The surface that this nanobody covered on its target, an FCB group protein annotated as a phosphatidylinositol kinase, consisted mostly of loops around a short helical stretch. Every structure and binding outcome described here was predicted by computer, and none was measured.

Target sequence: MRQAEIYRNGTLAGVITQYPEKRYEFRYTDEWFQNNALPAISLTLPKTQQVYQSDHLFPFFFNMLSEGVNRQLQARQLRIDEKDYFGLLIATAGADTIGAVTVKPLV

Starting nanobody: QVQLQESGGGLVQPGSSLRLSCAASGFTLNDHLMAWVRQAPGKGPEWVSSILLKKDIKWYATSVKGRFSISRDNPSKTLYLQMNSLRPEDSAVYYCARFDADGYDDGGEYRGQGTQVTVSS

Predicted structure:
């Protein structure tokens, strides 16, 4: 099981969890979810639901990853399997890759 | 100029099938994350399905998985949502949406006017 905190503009918005069976969960924090002034992280993760589950890394986070040759180079440099999308996300998305949203791994 | 136009909705009975179309102009579908989002009267938006066709990756909401299929036709540059085994709870206005790589306001900036799907006996 691996987890990461999802920040928007420096404020914790939610937590993404990868389970051993390639299952994913995204949960908005109670504070972010209940505050109608704060936007959803993505229209693919609307605040009409606090908790989302998927058999794949969610589209918003997958779209944060580098593509093609750049992803292959990153995977090689980081010693991460290029098909380990969650591993690549937590290793690379702490930088400003999709503007306001950043990813901080949890141990 | 990015434009999206949904079509193919209608009034159908439970158990029926429909295929929604989204005609796109001003960009290449393969280069973007595309999605279908629906909204029923008096409710907030609900994400339905996404596709990143360049990577051949498709996502489905739990409520539609196994019944709906997202696809694209290269010659017509059109995104599709095949909806099978339709239920009354699938009734909504369906929008197709494009997401920018910068990720701030996903789908809200680039979607069409929607197409109404009504599933009723």

Residues are numbered sequentially along each chain, not by an antibody scheme. Each variant was built on the current lead, initially the starting nanobody, and compared with it.

The first swap, A101K, replaced a CDR3 alanine that only grazed target N63. Predicted affinity increased, and this variant became the current lead. The lysine hydrogen-bonded to the target backbone at N63 and L65 and lay against E67, so its length and positive charge probably suited a polar patch beyond alanine's reach.

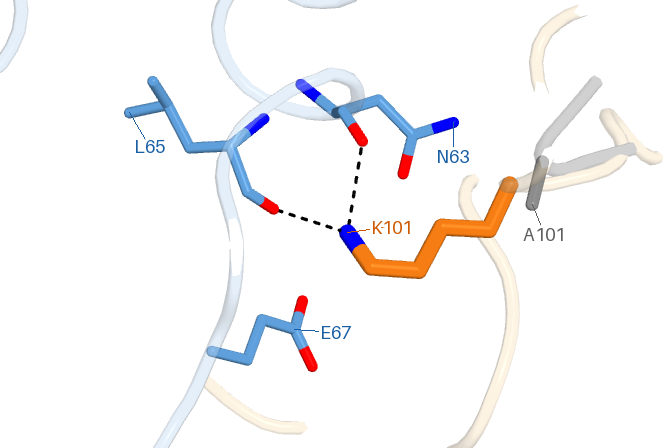
A101K, with the old side chain in gray, the new one in orange, and target N63, L65 and E67 in blue. Each close-up shows one of several predicted models, with close polar atoms joined by dashes; only those that persist from model to model count as bonds in the text.

K101N exchanged that backbone-bonding lysine for asparagine. Predicted binding was reduced. The asparagine rested on target N63 without the hydrogen bonds or the E67 contact, suggesting that polarity alone could not replace reach and charge.

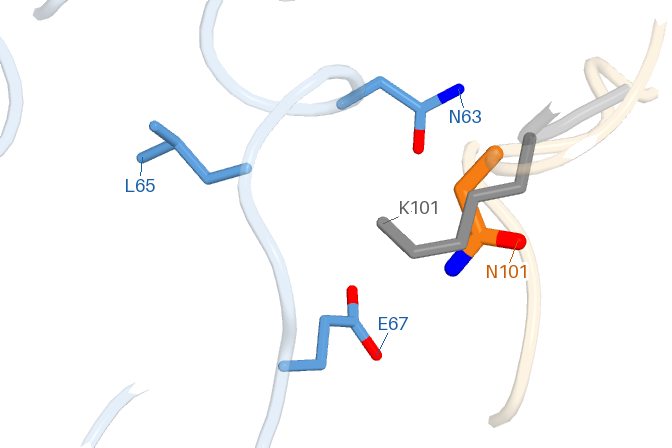
K101N beside target N63, L65 and E67.

In CDR2, L52D replaced a leucine that sat against target F62. The variant was less likely to bind, by the model. Aspartate hardly met the ring, and although binder K55 gained contact there, binder L33 and F99 lost target N63 and L43, respectively. A carboxylate was probably a poor neighbor for the nonpolar ring.

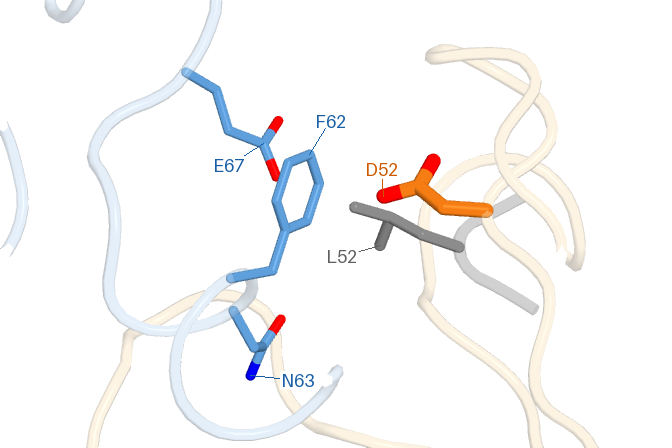
L52D near target F62, N63 and E67.

L33Q altered the CDR1 leucine lying on target P59 and N63. Predicted binding was essentially unchanged, so leucine stayed. Glutamine hydrogen-bonded to the P59 backbone, but the nanobody shifted and traded several framework contacts, perhaps offsetting any gain.

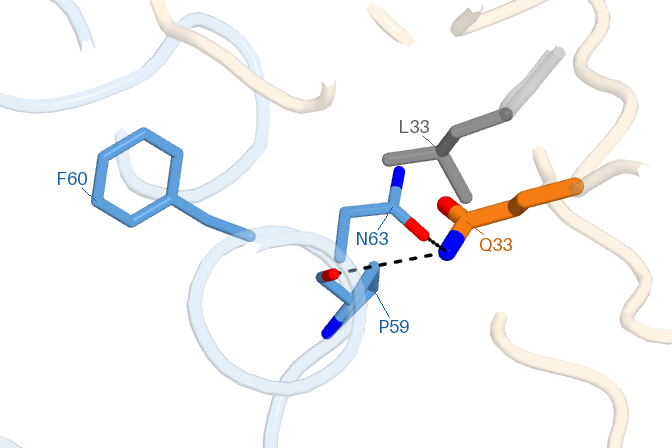
L33Q with target P59, F60 and N63.

F99L and Y104E came together in CDR3, where the phenylalanine touched target L43 and T44 and the tyrosine touched target I98. Predicted affinity held about level, and neither swap was kept. Leucine preserved the contacts of position 99, while glutamate only brushed the target. Neither aromatic ring appeared essential.

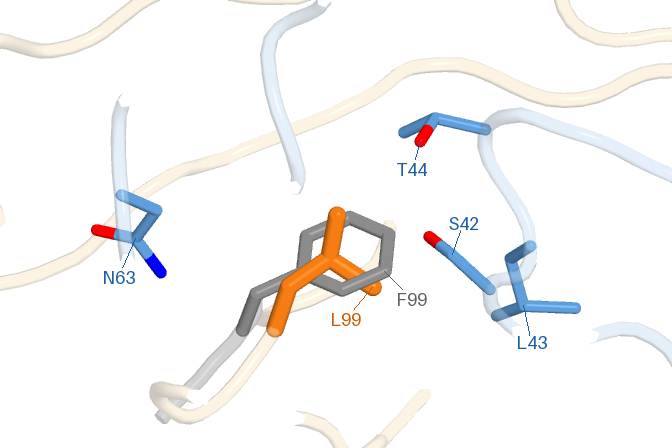
F99L among target S42, L43, T44 and N63.

L33F put an aromatic ring in place of the leucine on target P59 and N63. Predicted affinity decreased sharply. Phenylalanine kept those partners and added target T44, so the contacts did not explain the loss, though a rigid ring may have crowded the site.

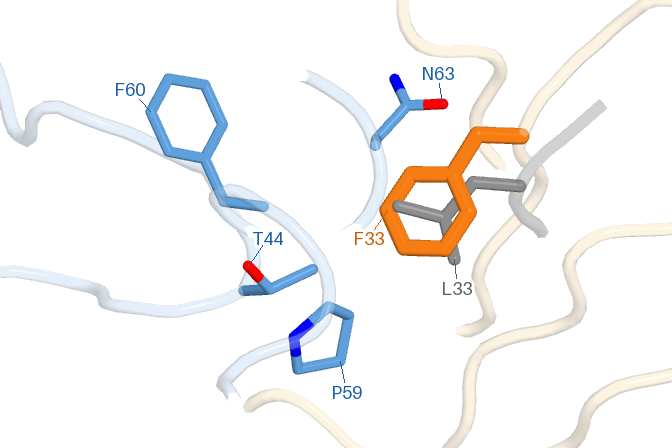
L33F with target T44, P59, F60 and N63.

Next, K101A removed the lysine bonded to target N63 and L65, and G103D replaced a CDR3 glycine whose backbone hydrogen-bonded to that of target A100. The pair was predicted to impair binding. Alanine scarcely reached N63, and aspartate found no lasting partner. Either loss could have been responsible.

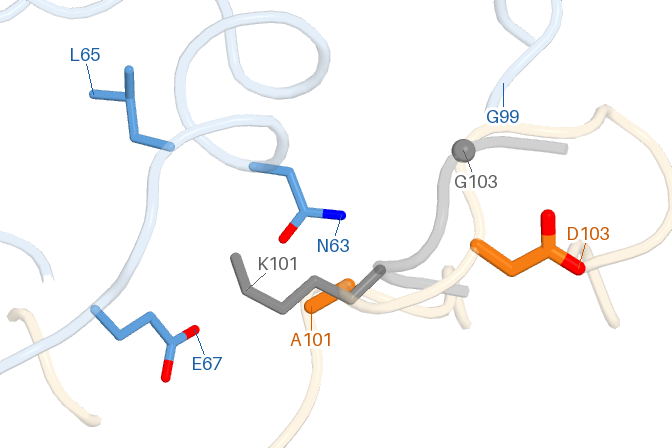
K101A and G103D near target N63, L65, E67 and G99.

Y104I changed only the tyrosine resting on target I98. By the model, the variant was about as likely to bind as the current lead, which was retained. Isoleucine made no consistent contact, implying that the tyrosine's packing had contributed little.

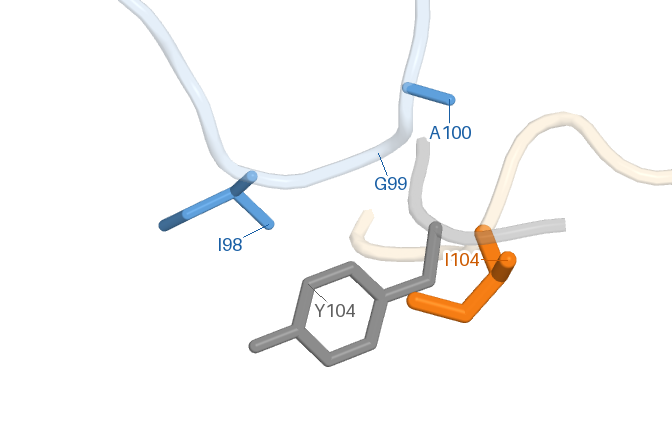
Y104I with target I98, G99 and A100.

G103H placed histidine at the glycine that paired with the backbone of target A100. Predicted affinity decreased. That hydrogen bond vanished, the nanobody moved, and framework P45 lost its backbone bond to target T48. Since aspartate had also lost the A100 contact, the loop may have needed glycine's small size or flexibility.

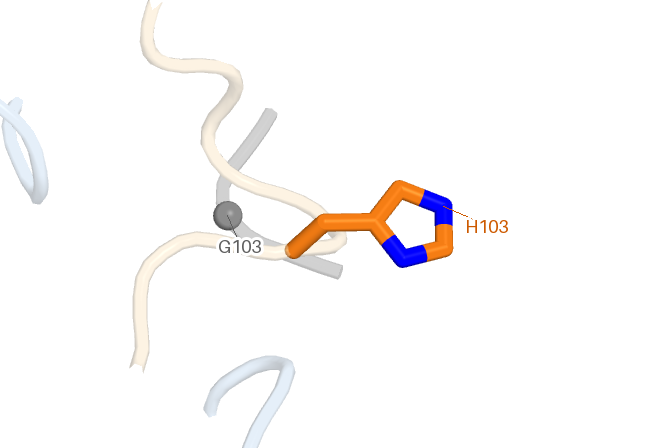
G103H, with the old binder superimposed on the new pose.

W59M and G107W were tested jointly. The CDR2 tryptophan had covered target P59 and F62 and hydrogen-bonded to the L57 backbone, while the CDR3 glycine had skimmed target L43. Predicted binding was reduced. In a shifted pose, methionine touched target F58 and P59 without the hydrogen bond, and the new tryptophan lay on L43. The cause could have been the missing indole at 59, the added bulk at 107, or both.

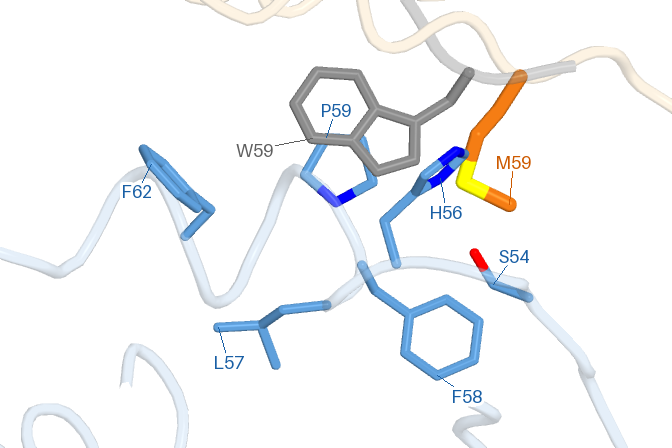
W59M with target S54, H56, L57, F58, P59 and F62.

L33Y introduced tyrosine where leucine met target P59 and N63. This variant was far less likely to bind, by the model. It could not be placed reliably on the target, so crowding, as proposed for phenylalanine, remained a conjecture.

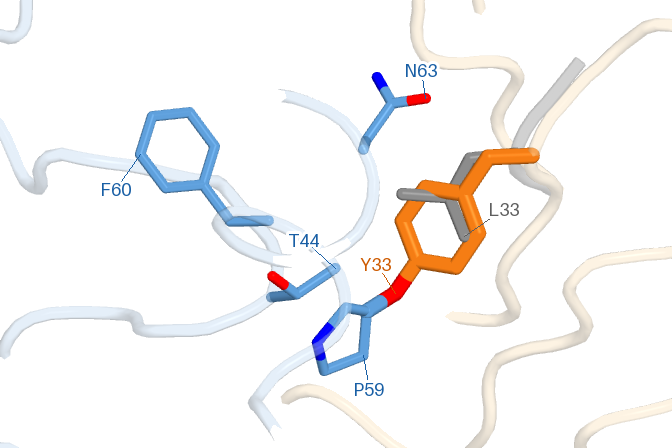
L33Y with target T44, P59, F60 and N63.

F99I exchanged the phenylalanine on target L43 and T44 for isoleucine. Predicted affinity increased greatly, and the swap joined A101K in the current lead. Isoleucine kept the same partners, while framework V37 gained target L43 and framework P45 took over target P46 from W47. Binder K101 lost its hydrogen bonds to the target backbone in this structure. Leucine had brought no gain alongside Y104E, so isoleucine's branching close to the backbone may have let the framework settle better against this loop.

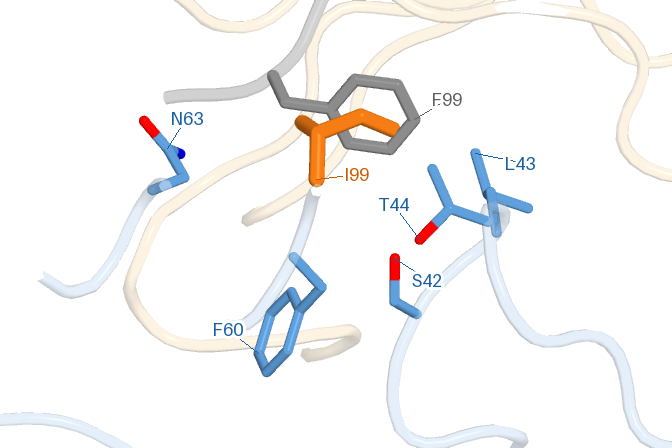
F99I among target S42, L43, T44, F60 and N63.

G107L added a side chain at a glycine that now had no regular target contact. Predicted binding was greatly reduced. Leucine reached target L43, but the nanobody shifted, separating binder V37 from L43 and binder P45 from target P46 and T48. As may have happened with tryptophan, bulk here seemed to displace more useful framework contacts.

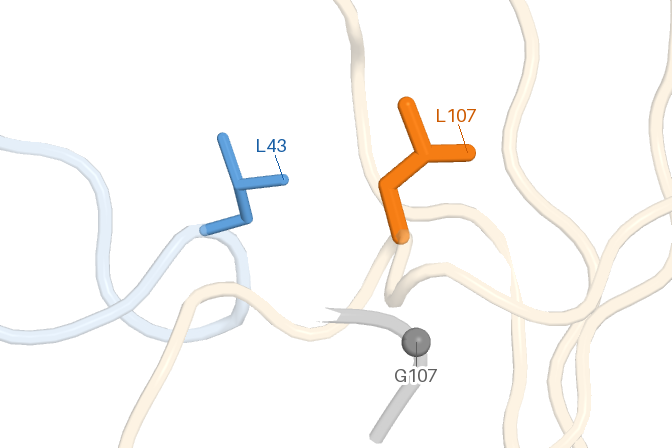
G107L beside target L43, with the old binder laid over the new pose.

I57L altered a CDR2 contact with target F62 and was combined with Y104D. In the current lead, that tyrosine lay against target P39 and L43 and made backbone hydrogen bonds with R8 and I41. Predicted binding was about unchanged, and the pair was dropped. Leucine still touched F62, whereas aspartate only grazed target R8 and A100. Even a well-connected tyrosine seemed dispensable here.

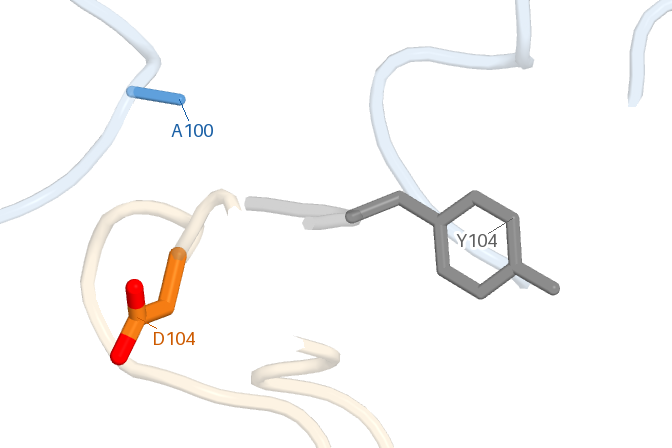
Y104D near target A100, with the old binder superimposed on the new pose.

L33Y was then tried with I99 present, again replacing the leucine on target P59 and N63. It was predicted to impair binding severely. Tyrosine retained N63 but lost P59, and binder P45 parted from target P46, consistent with a site too tight for an aromatic ring.

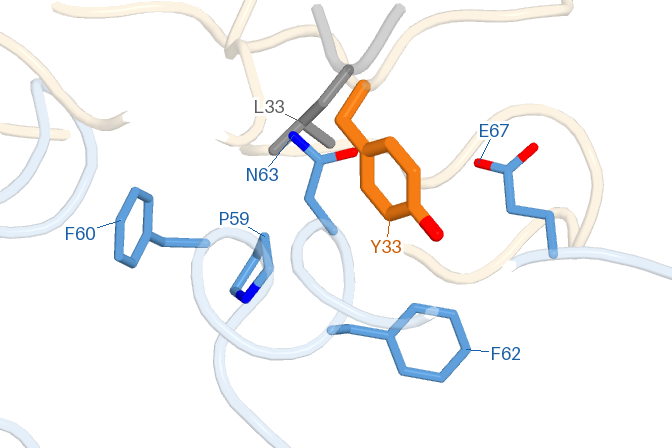
L33Y with target P59, F60, F62, N63 and E67.

L52S and Y104G trimmed both the leucine on target F62 and the tyrosine contacting target R8, P39, I41 and L43. Predicted binding was improved, and both swaps entered the current lead. Serine only brushed F62, glycine hardly reached R8, and binder I99 lost L43. These contacts did not account for the gain, and neither swap could be credited alone. The result did suggest that L52D had suffered more from its charge than from lost packing.

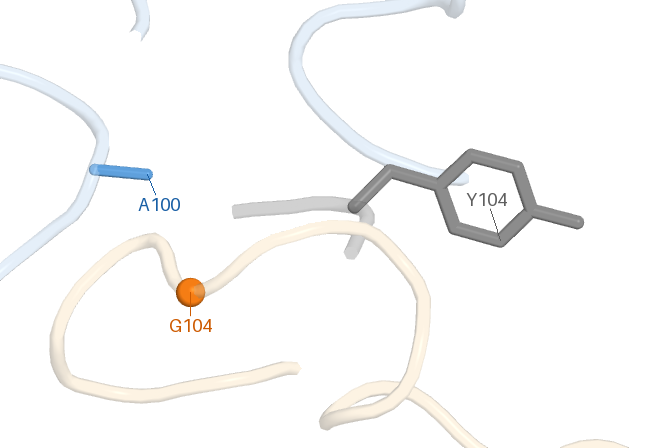
Y104G near target A100, with the old binder laid over the new pose.

L53H replaced a CDR2 leucine lying against target E67. Predicted affinity stayed much the same, and leucine was retained. Histidine kept the contact and added a hydrogen bond to E67, which may only have repaid the cost of drawing the polar groups out of water.

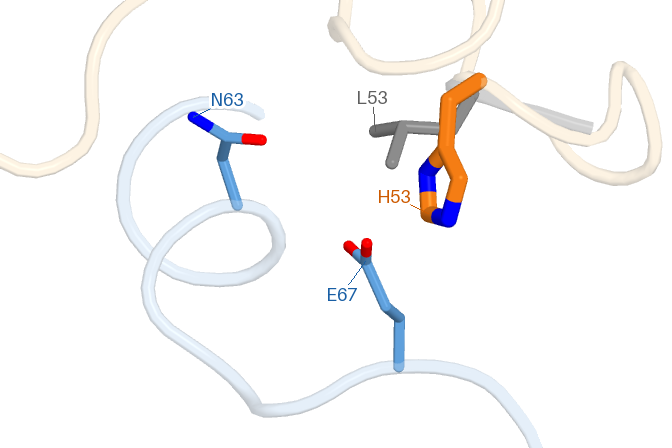
L53H beside target N63 and E67.

The best design overall carried L52S, F99I, A101K and Y104G. Its interface was modelled with confidence, and its predicted binding was greatly improved over the start.

Final sequence: QVQLQESGGGLVQPGSSLRLSCAASGFTLNDHLMAWVRQAPGKGPEWVSSISLKKDIKWYATSVKGRFSISRDNPSKTLYLQMNSLRPEDSAVYYCARIDKDGGDDGGEYRGQGTQVTVSS

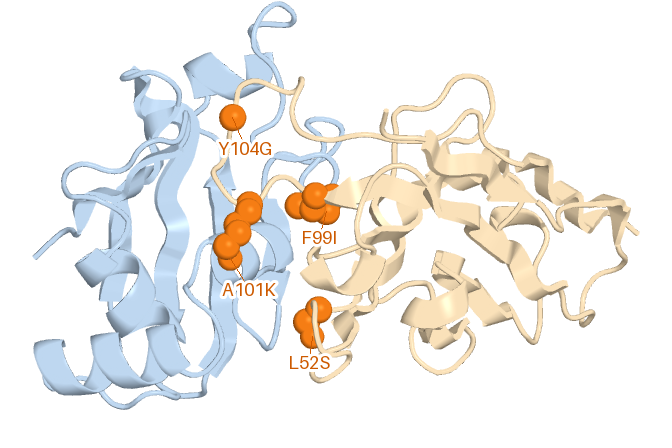
The final complex, with the target in pale blue, the binder in pale orange and the side chains that differ from the start as orange spheres.

The predictions favored isoleucine at binder position 99, against target T44, and a long, positive lysine at 101, within reach of the target backbone at N63 and L65. Position 33, over target P59, called for a medium-sized side chain such as leucine or glutamine. Binder I57 and W59 supplied nonpolar cover around target F62, while framework V37, P45 and W47, together with CDR3 E109, held the target loop from S42 to T48. Binder K65 formed a salt bridge with target D55, although neither it nor those loop-holding residues were varied. Small residues at 52 and 104 were favored as a pair. The predictions argued against aromatic rings at 33, aspartate at 52, shortening K101, and replacing the glycines at 103 and 107, even where a larger side chain offered a new contact.